# Fitting a nanobody to a cupin domain

How does a binder cover a surface that mixes charged side chains, backbone seeking hydrogen bonds and an oily patch? That is the problem posed by this site on a cupin domain protein from Myxococcales. None of the binders here has been made or tested; their structures and binding effects are all predictions.

Target: MNEPLEITPETFHGWQLDPIIDELLASEPTSREGKSARTLAKTPALTVVLTVLRQGQQLHEHRAPAPALVVPLRGEVVFEHDNESATVGVDGRQVLAMGQGQTHRVEARTDSAFLLVLGPRQ

Starting nanobody: QVQLVESGGALVQPGGSLRLSCAASGFTGNADFMRWYRQAPGKEREWVAGMMVIFGDISYEDSVKGRFTISRDDARNTVYLQMNSLKPEDTAVYYCNVESYLQYWGQGTQVTVSS

The predicted pose of the binder on its target:
């Protein structure tokens, strides 16, 4: 697959995420930058991005572009928004919802992978 | 067909500024990373700056940190490199790199910093 899936009423598609996570973690960008991502699906109503981070890597503060869920797949990351933080970890089955426009920072406590699921922009 | 077109390279004096642009077209999906590389004569191509698009997360090679700024126009799928306080050692061909499942490269734009 060379591009994100466009989801239509006729779509019925399953991903095997573990091989994709392994590929991203082994990739040259992850070795150089400690992070990588792949957009799995993109439609006006729904965007799904698989993100991997090496332990200790951070994503600098930025605004959420749409309402979002963060669903952990491996390890544990921390999202910080203002003076609050939320742990998103697979062992704790911890999922985060974020409103559009919120600023946040991310730090990986372990080698981690998560899905970012974005709804429509409001 | 994916195409990347860099522009903005020029001859400038030391201490000058330039803004490079990279317009990306032909994507049916979203770019995941946008990066700048450069290659000086007789040297290997080296990474300069990068952006993880979904998070807007930005990284720089140490020698350009504080002088160069990568940015993006969300509406036009275009990435920029603002280069300030240019030095002779910044002389190189600058390449745009976009990653979306595959890595795509532009043809480059020449930046020359000389008196």
């Amino acid at each position: 697959m060379n591009e994100p899936l466009e989801i239509t009423p006729e779509t019925f598609h399953g991903w095997q995420l573990d091989p994709i996570i392994d590929e991203l973690l082994a990739s040259e960008p992850t070795s150089r930058e400690g992070k990588s991502a792949r957009t799995l699906a993109k439609t006006p109503a729904l965007t799904v991005v698989l993100t991997v981070l090496r332990q200790g890597q951070q994503l600098h503060e930025h605004r959420a572009p749409a309402p979002a869920l963060v669903v952990p797949l491996r390890g544990e990351v921390v999202f910080e928004h203002d003076n609050e933080s939320a742990t998103v970890g697979v062992d704790g089955r911890q999922v985060l919802a974020m409103g559009q426009g919120q600023t946040h920072r991310v730090e990986a406590r372990t080698d981690s992978a998560f899905l970012l699921v974005l709804g429509p922009r409001q | 067909q994916v195409q990347l077109v860099e522009s903005g390279g020029a001859l400038v004096q030391p201490g000058g500024s330039l803004r490079l642009s990279c317009a990306a077209s032909g994507f049916t999906g979203n770019a995941d990373f946008m990066r700048w590389y450069r290659q000086a004569p007789g040297k290997e191509r080296e990474w300069v700056a990068g952006m993880m698009v979904i998070f807007g997360d930005i990284s720089y090679e140490d020698s350009v940190k504080g002088r160069f700024t990568i940015s993006r126009d969300d509406a036009r799928n275009t990435v920029y490199l603002q280069m300030n306080s240019l030095k002779p050692e910044d002389t190189a061909v600058y390449y745009c790199n976009v990653e979306s499942y595959l890595q795509y490269w532009g043809q480059g734009t020449q930046v020359t910093v000389s008196s």

Numbering is sequential along each chain, not by an antibody scheme. Each trial makes one mutation in the incumbent, the best design so far. CDR1, CDR2 and CDR3 are the nanobody's binding loops.

## Trial 1: Phe33→Trp

Q: Does Phe33→Trp in CDR1 improve binding, or is it a liability?

A: It's a predicted liability. Phe33 lies against target Lys35, Ser36 and Ala37, and the tryptophan variant cannot be placed reliably. The larger ring may crowd that strand. Phenylalanine stays.

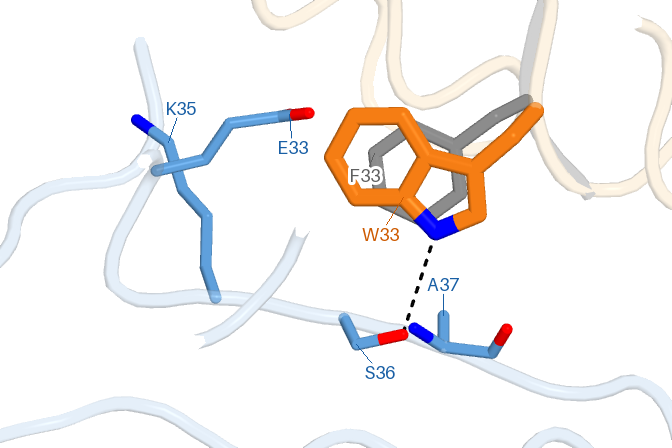
Phe33→Trp, with the old side chain gray, the new one orange, and target Glu33, Lys35, Ser36 and Ala37 blue. The close-ups each come from a single predicted structure, whose polar contacts are dashed; only those that persist from model to model count as bonds in the text.

## Trial 2: Asp32→Asn

Q: Does binding rise after Asp32→Asn in CDR1?

A: No, predicted binding falls. Asp32 touches target Ala37 and Arg38 and hydrogen-bonds to Thr39's side chain and backbone. Asparagine, similar in shape but neutral, yields no dependable complex, so the carboxylate may matter.

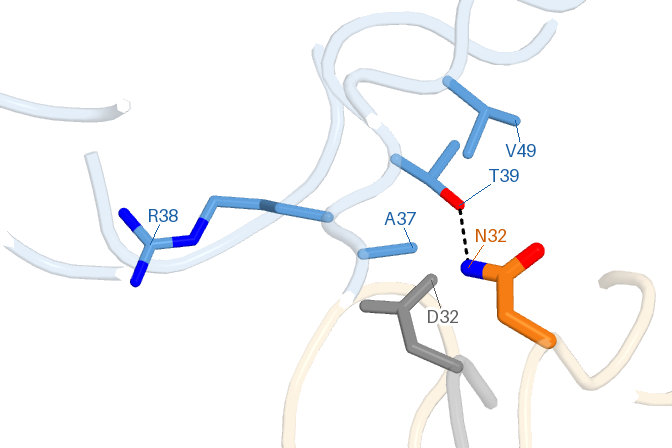
Asp32→Asn beside target Ala37, Arg38 and Thr39.

## Trial 3: Asp32→Gln

Q: Does the Asp32→Gln variant hold the target as well as before?

A: No, it is predicted to hold less well, and its placement is uncertain. Neutral and longer, glutamine probably cannot reproduce aspartate's hydrogen bonds to target Thr39.

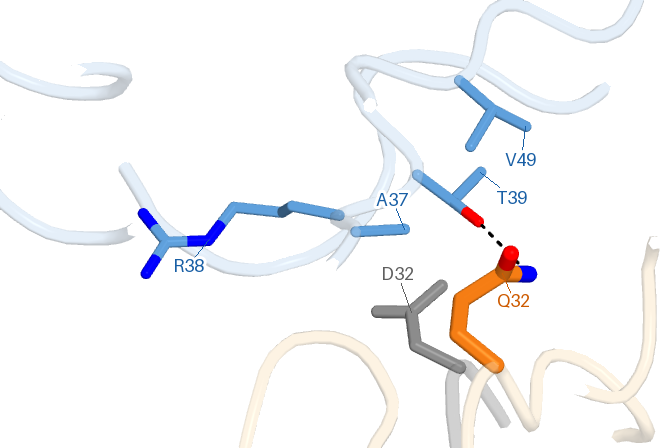
Asp32→Gln beside target Ala37, Arg38 and Thr39.

## Trial 4: Asp57→Asn

Q: Is binding increased, decreased or unchanged by Asp57→Asn in CDR2?

A: Decreased, in the prediction. Asp57 forms a salt bridge with target Lys35, touches Leu59 and hydrogen-bonds to His60. The variant has no trustworthy structure, but losing the charge pair is a likely cause.

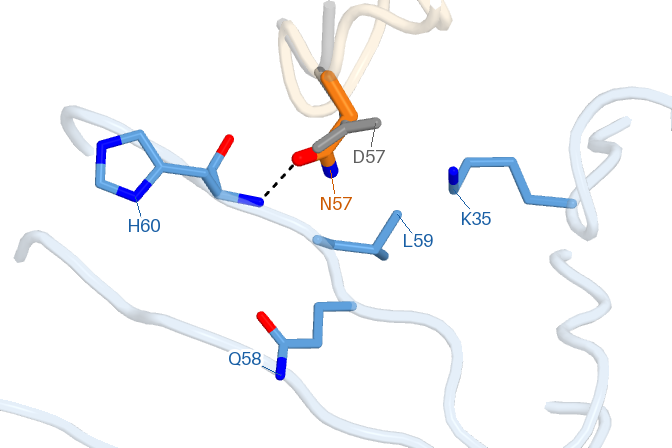
Asp57→Asn near target Lys35, Leu59 and His60.

## Trial 5: Asp32→Gly

Q: How would Asp32→Gly change engagement with the target?

A: It weakens predicted engagement, leaving no clear binding arrangement. Glycine has no side chain to offer target Thr39, which may explain the loss. The starting design remains the incumbent.

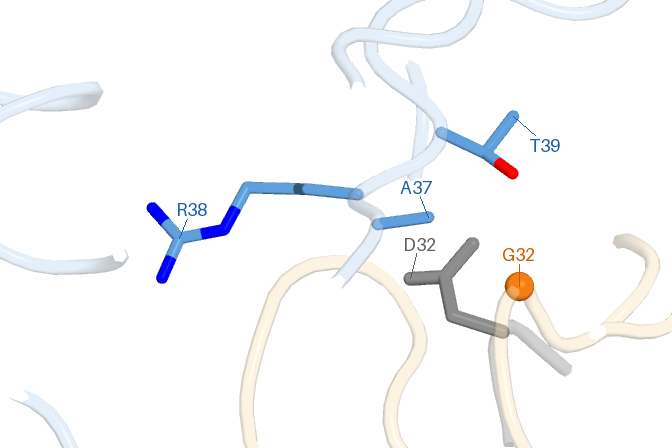
Asp32→Gly beside target Ala37, Arg38 and Thr39.

## Trial 6: Phe33→Met

Q: Tighter or looser binding after Phe33→Met?

A: Far tighter, as modelled, and this becomes the incumbent. Where phenylalanine spans target Lys35 to Ala37, methionine touches only Ser36. Binder Asn30 also loses its hydrogen bond to target Lys42. These contacts don't explain the gain; perhaps a flexible chain fits more easily than a rigid ring.

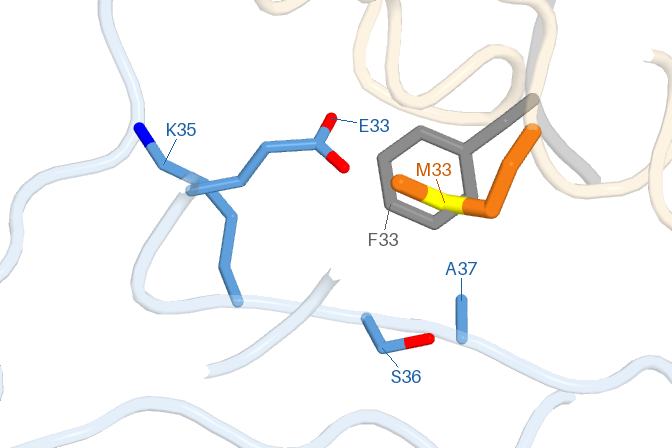
Phe33→Met beside target Lys35, Ser36 and Ala37.

## Trial 7: Met33→Thr

Q: Does Met33→Thr improve binding, or is it a liability?

A: It's a large predicted liability. Methionine reaches target Ser36, whereas threonine makes no lasting contact. Its short, branched side chain probably cannot fill the same space.

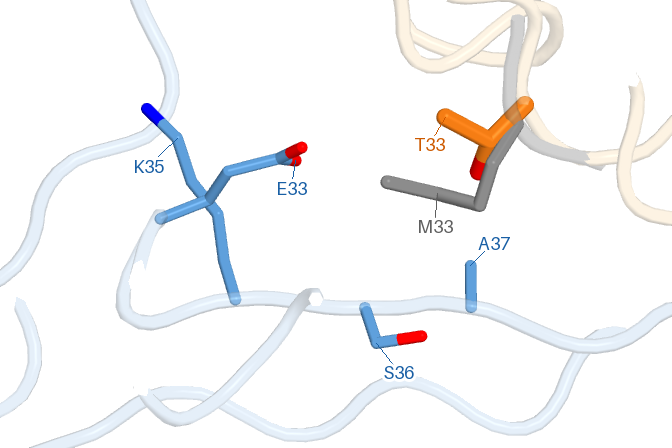
Met33→Thr with target Lys35, Ser36 and Ala37.

## Trial 8: Glu99→Lys

Q: Does binding rise after Glu99→Lys in CDR3?

A: No, it is predicted to fall. Glu99 only grazes target Leu24, Ser36 and Arg38. Lysine reaches target Pro29 but puts positive charge near Arg38. That repulsion may outweigh a new salt bridge between binder Arg35 and target Glu28.

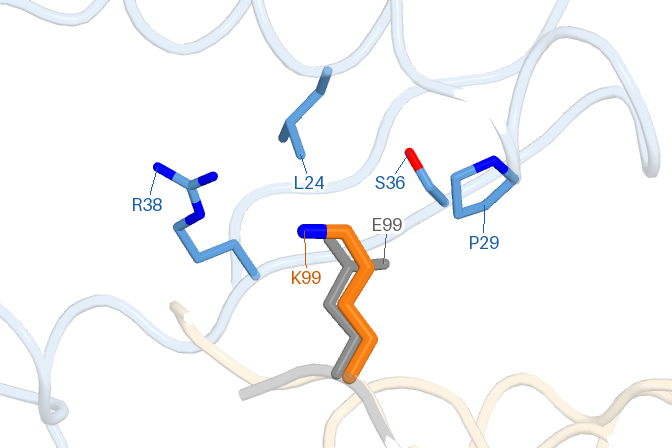
Glu99→Lys among target Leu24, Pro29, Ser36 and Arg38.

## Trial 9: Gly50→Arg

Q: With Gly50→Arg in CDR2, does the nanobody hold on as well as before?

A: No, its computed hold is weaker. Glycine just brushes target Glu33; arginine forms a salt bridge with it but sits near positive Lys35. Binder Trp47 also loses contact with target Arg32 and Glu33. Repulsion and crowding plausibly cost more than the bridge earns.

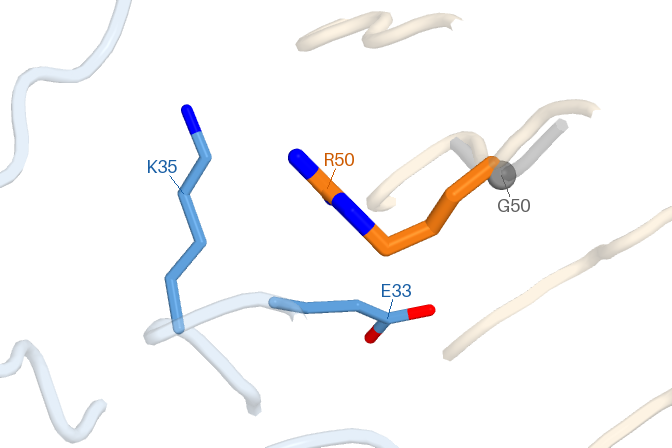
Gly50→Arg near target Glu33 and Lys35.

## Trial 10: Met52→His

Q: Is binding increased, decreased or unchanged by Met52→His in CDR2?

A: Greatly decreased, by prediction. Met52 nestles among target Lys35, Ser36, Ala37, Thr51 and Leu59, and the histidine variant finds no reliable fit. A rigid, polar ring probably suits this niche poorly.

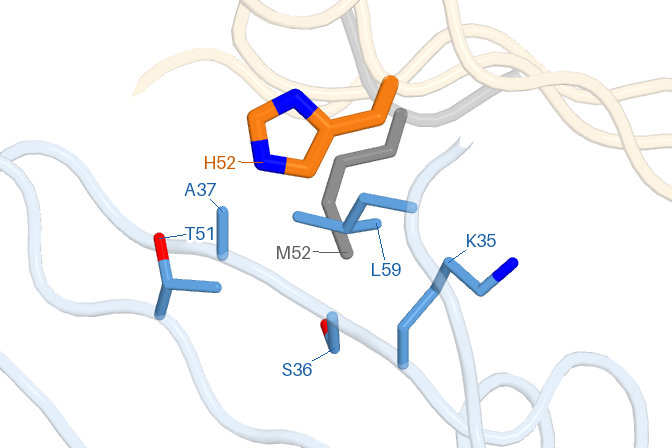
Met52→His among target Lys35, Ser36, Ala37, Thr51 and Leu59.

## Trial 11: Met33→Asn

Q: How would Met33→Asn change engagement?

A: It weakens modelled engagement. Asparagine trades methionine's packing for hydrogen bonds to target Ser36 and the Ala37 backbone. Polar groups must shed water to enter an interface, and these bonds may not repay that cost.

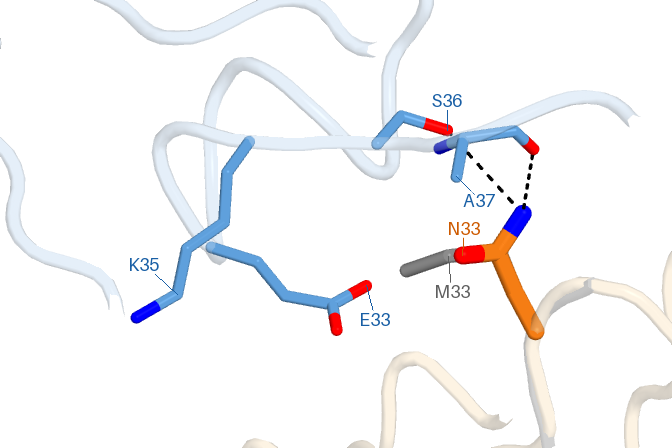
Met33→Asn beside target Lys35, Ser36 and Ala37.

## Trial 12: Tyr101→Trp

Q: Tighter or looser binding after Tyr101→Trp in CDR3?

A: Tighter, in the prediction, so Trp101 joins Met33 in the incumbent. Like tyrosine, it rests against target Met1 through Pro4 and Arg38, and hydrogen-bonds to the Thr39 backbone. The larger ring also reaches target Ile20 and Leu40, while binder Glu99 gains a salt bridge to target Arg38. Both additions plausibly help.

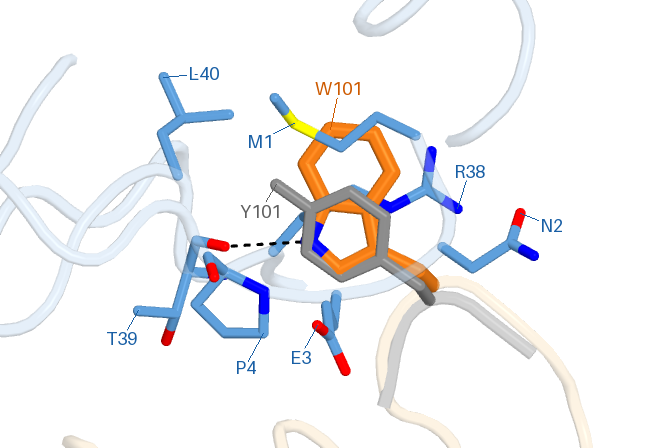
Tyr101→Trp among target Met1 through Pro4 and Arg38 through Leu40.

## Trial 13: Ser100→Asn

Q: Does Ser100→Asn in CDR3 improve binding, or is it a liability?

A: Neither; it's predicted to be about neutral. Serine skims target Asn2 and Pro4, and asparagine settles against Pro4 without evident benefit. Serine stays.

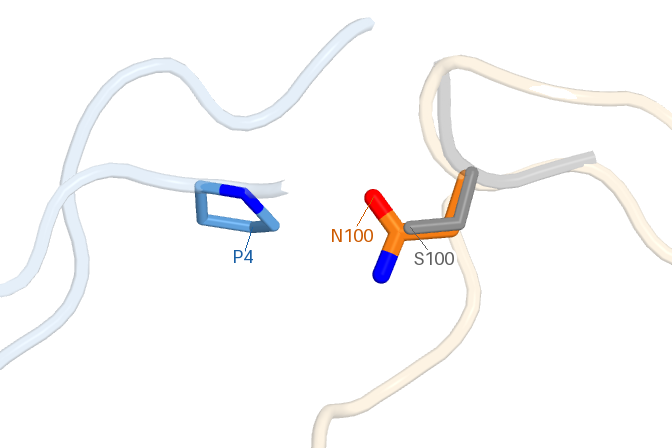
Ser100→Asn near target Pro4.

## Trial 14: Leu102→Asp

Q: Does binding rise after Leu102→Asp in CDR3?

A: No, predicted binding stays roughly flat. Leucine leans on target Asn2 and aspartate scarcely reaches it, suggesting that this contact contributes little. The incumbent stands.

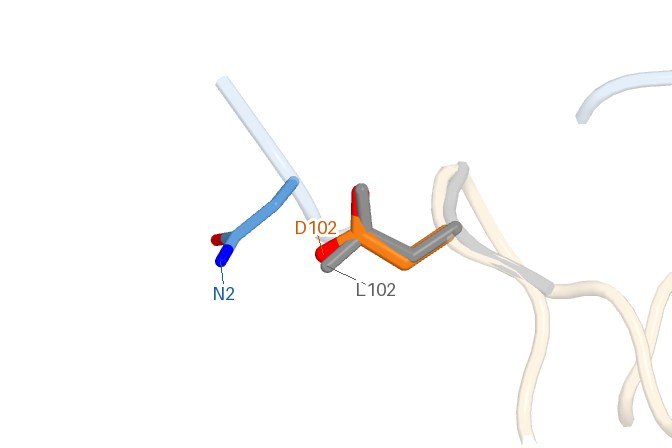
Leu102→Asp near target Asn2.

## Trial 15: Met33→Ser

Q: Does the Met33→Ser variant hold the target as well as before?

A: No, it is expected to hold less well. Serine gives up the packing against target Ser36 and finds no stable replacement. Like threonine and asparagine, it may be too short and polar.

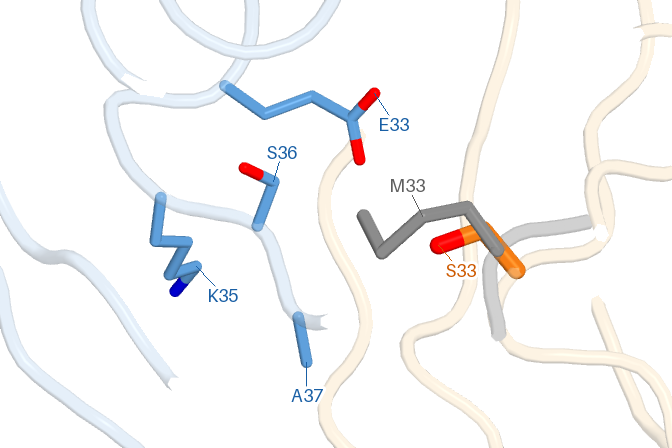
Met33→Ser with target Lys35, Ser36 and Ala37.

## Trial 16: Gly29→His

Q: Is binding increased, decreased or unchanged by Gly29→His in CDR1?

A: Essentially unchanged, as computed. Glycine has no persistent contact. Histidine meets target Pro4, but binder Trp101 loses touch with target Ile20, and the two effects may cancel. Glycine stays.

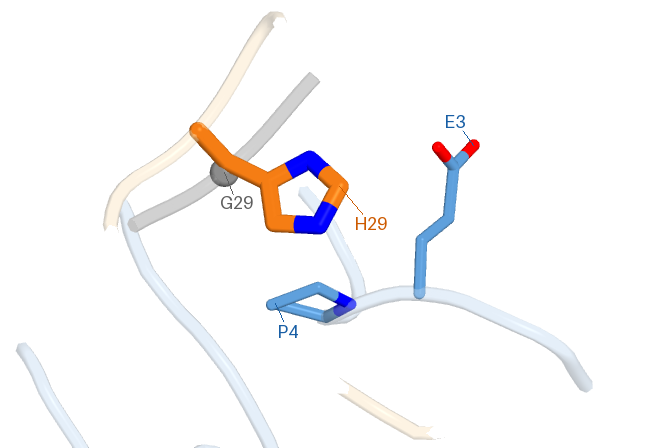
Gly29→His near target Glu3 and Pro4.

## Trial 17: Ile58→Pro

Q: How would Ile58→Pro in CDR2 change engagement?

A: It strengthens predicted engagement and enters the incumbent. Isoleucine hardly meets target His60; with proline, the binder's backbone here hydrogen-bonds to target Lys35. Binder Tyr37 gains a hydrogen bond to target Arg32, though binder Arg35 now sits near that like charge. Binder Ile54 picks up target Leu116, and binder Phe55 loses target Thr51. Proline restricts backbone motion and may hold the loop in a favorable shape.

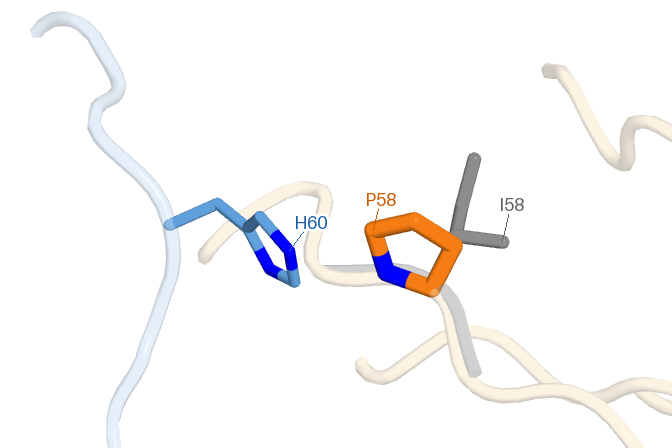
Ile58→Pro near target His60.

## Trial 18: Leu102→Ile

Q: Tighter or looser binding after Leu102→Ile?

A: Neither, really, in the prediction. Both isomers rest against target Asn2, so the position of the branch seems unimportant. Leucine stays.

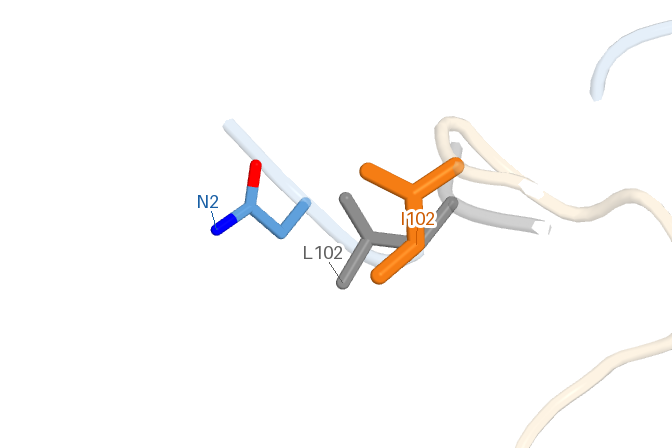
Leu102→Ile near target Asn2.

## The final design: Phe33→Met, Ile58→Pro and Tyr101→Trp

The best design carries these three mutations. It is predicted to bind far better than the start, and its interface is modelled with confidence.

Final nanobody: QVQLVESGGALVQPGGSLRLSCAASGFTGNADMMRWYRQAPGKEREWVAGMMVIFGDPSYEDSVKGRFTISRDDARNTVYLQMNSLKPEDTAVYYCNVESWLQYWGQGTQVTVSS

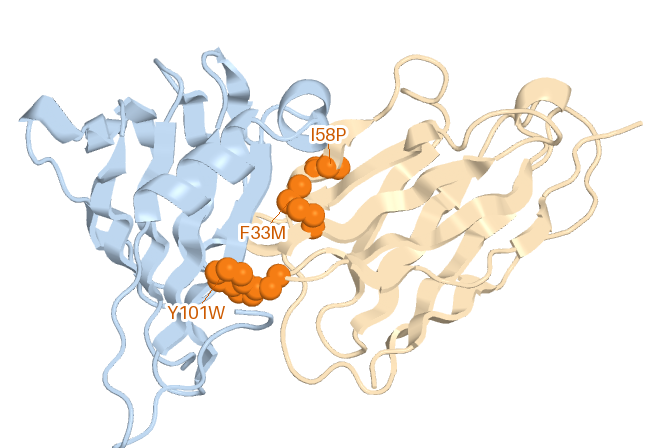
The final complex, with the target pale blue, the binder pale orange, and binder side chains Met33, Pro58 and Trp101 as orange spheres.

## What this target wants

Along the target strand from Lys35 to Ala37, the predictions favor flexible, nonpolar methionine at binder positions 33 and 52. Aromatic rings and short polar side chains fare worse at 33, as does histidine at 52. A large ring is favored at binder position 101, where tryptophan spans the target's N-terminus, Ile20 and Leu40. Proline is favored at 58, possibly for its backbone shape.

The predictions also favor keeping the binder's acids: Asp32 for target Thr39, Asp57 for target Lys35 and His60, and Glu99 for target Arg38. They argue against neutralizing either aspartate or adding positive charge near target Lys35 or Arg38.

Binder Ile54 and Phe55 cover the target's oily patch of Val49, Leu59, Phe114 and Leu116, while binder Arg35, Tyr37 and Trp47 meet the target helix around Arg32 and Glu33. No trial mutates them, so their preferences remain open. The substitutions tried at binder positions 29, 100 and 102 make little predicted difference. Overall, the predictions favor matching shape and charge over simply adding contacts.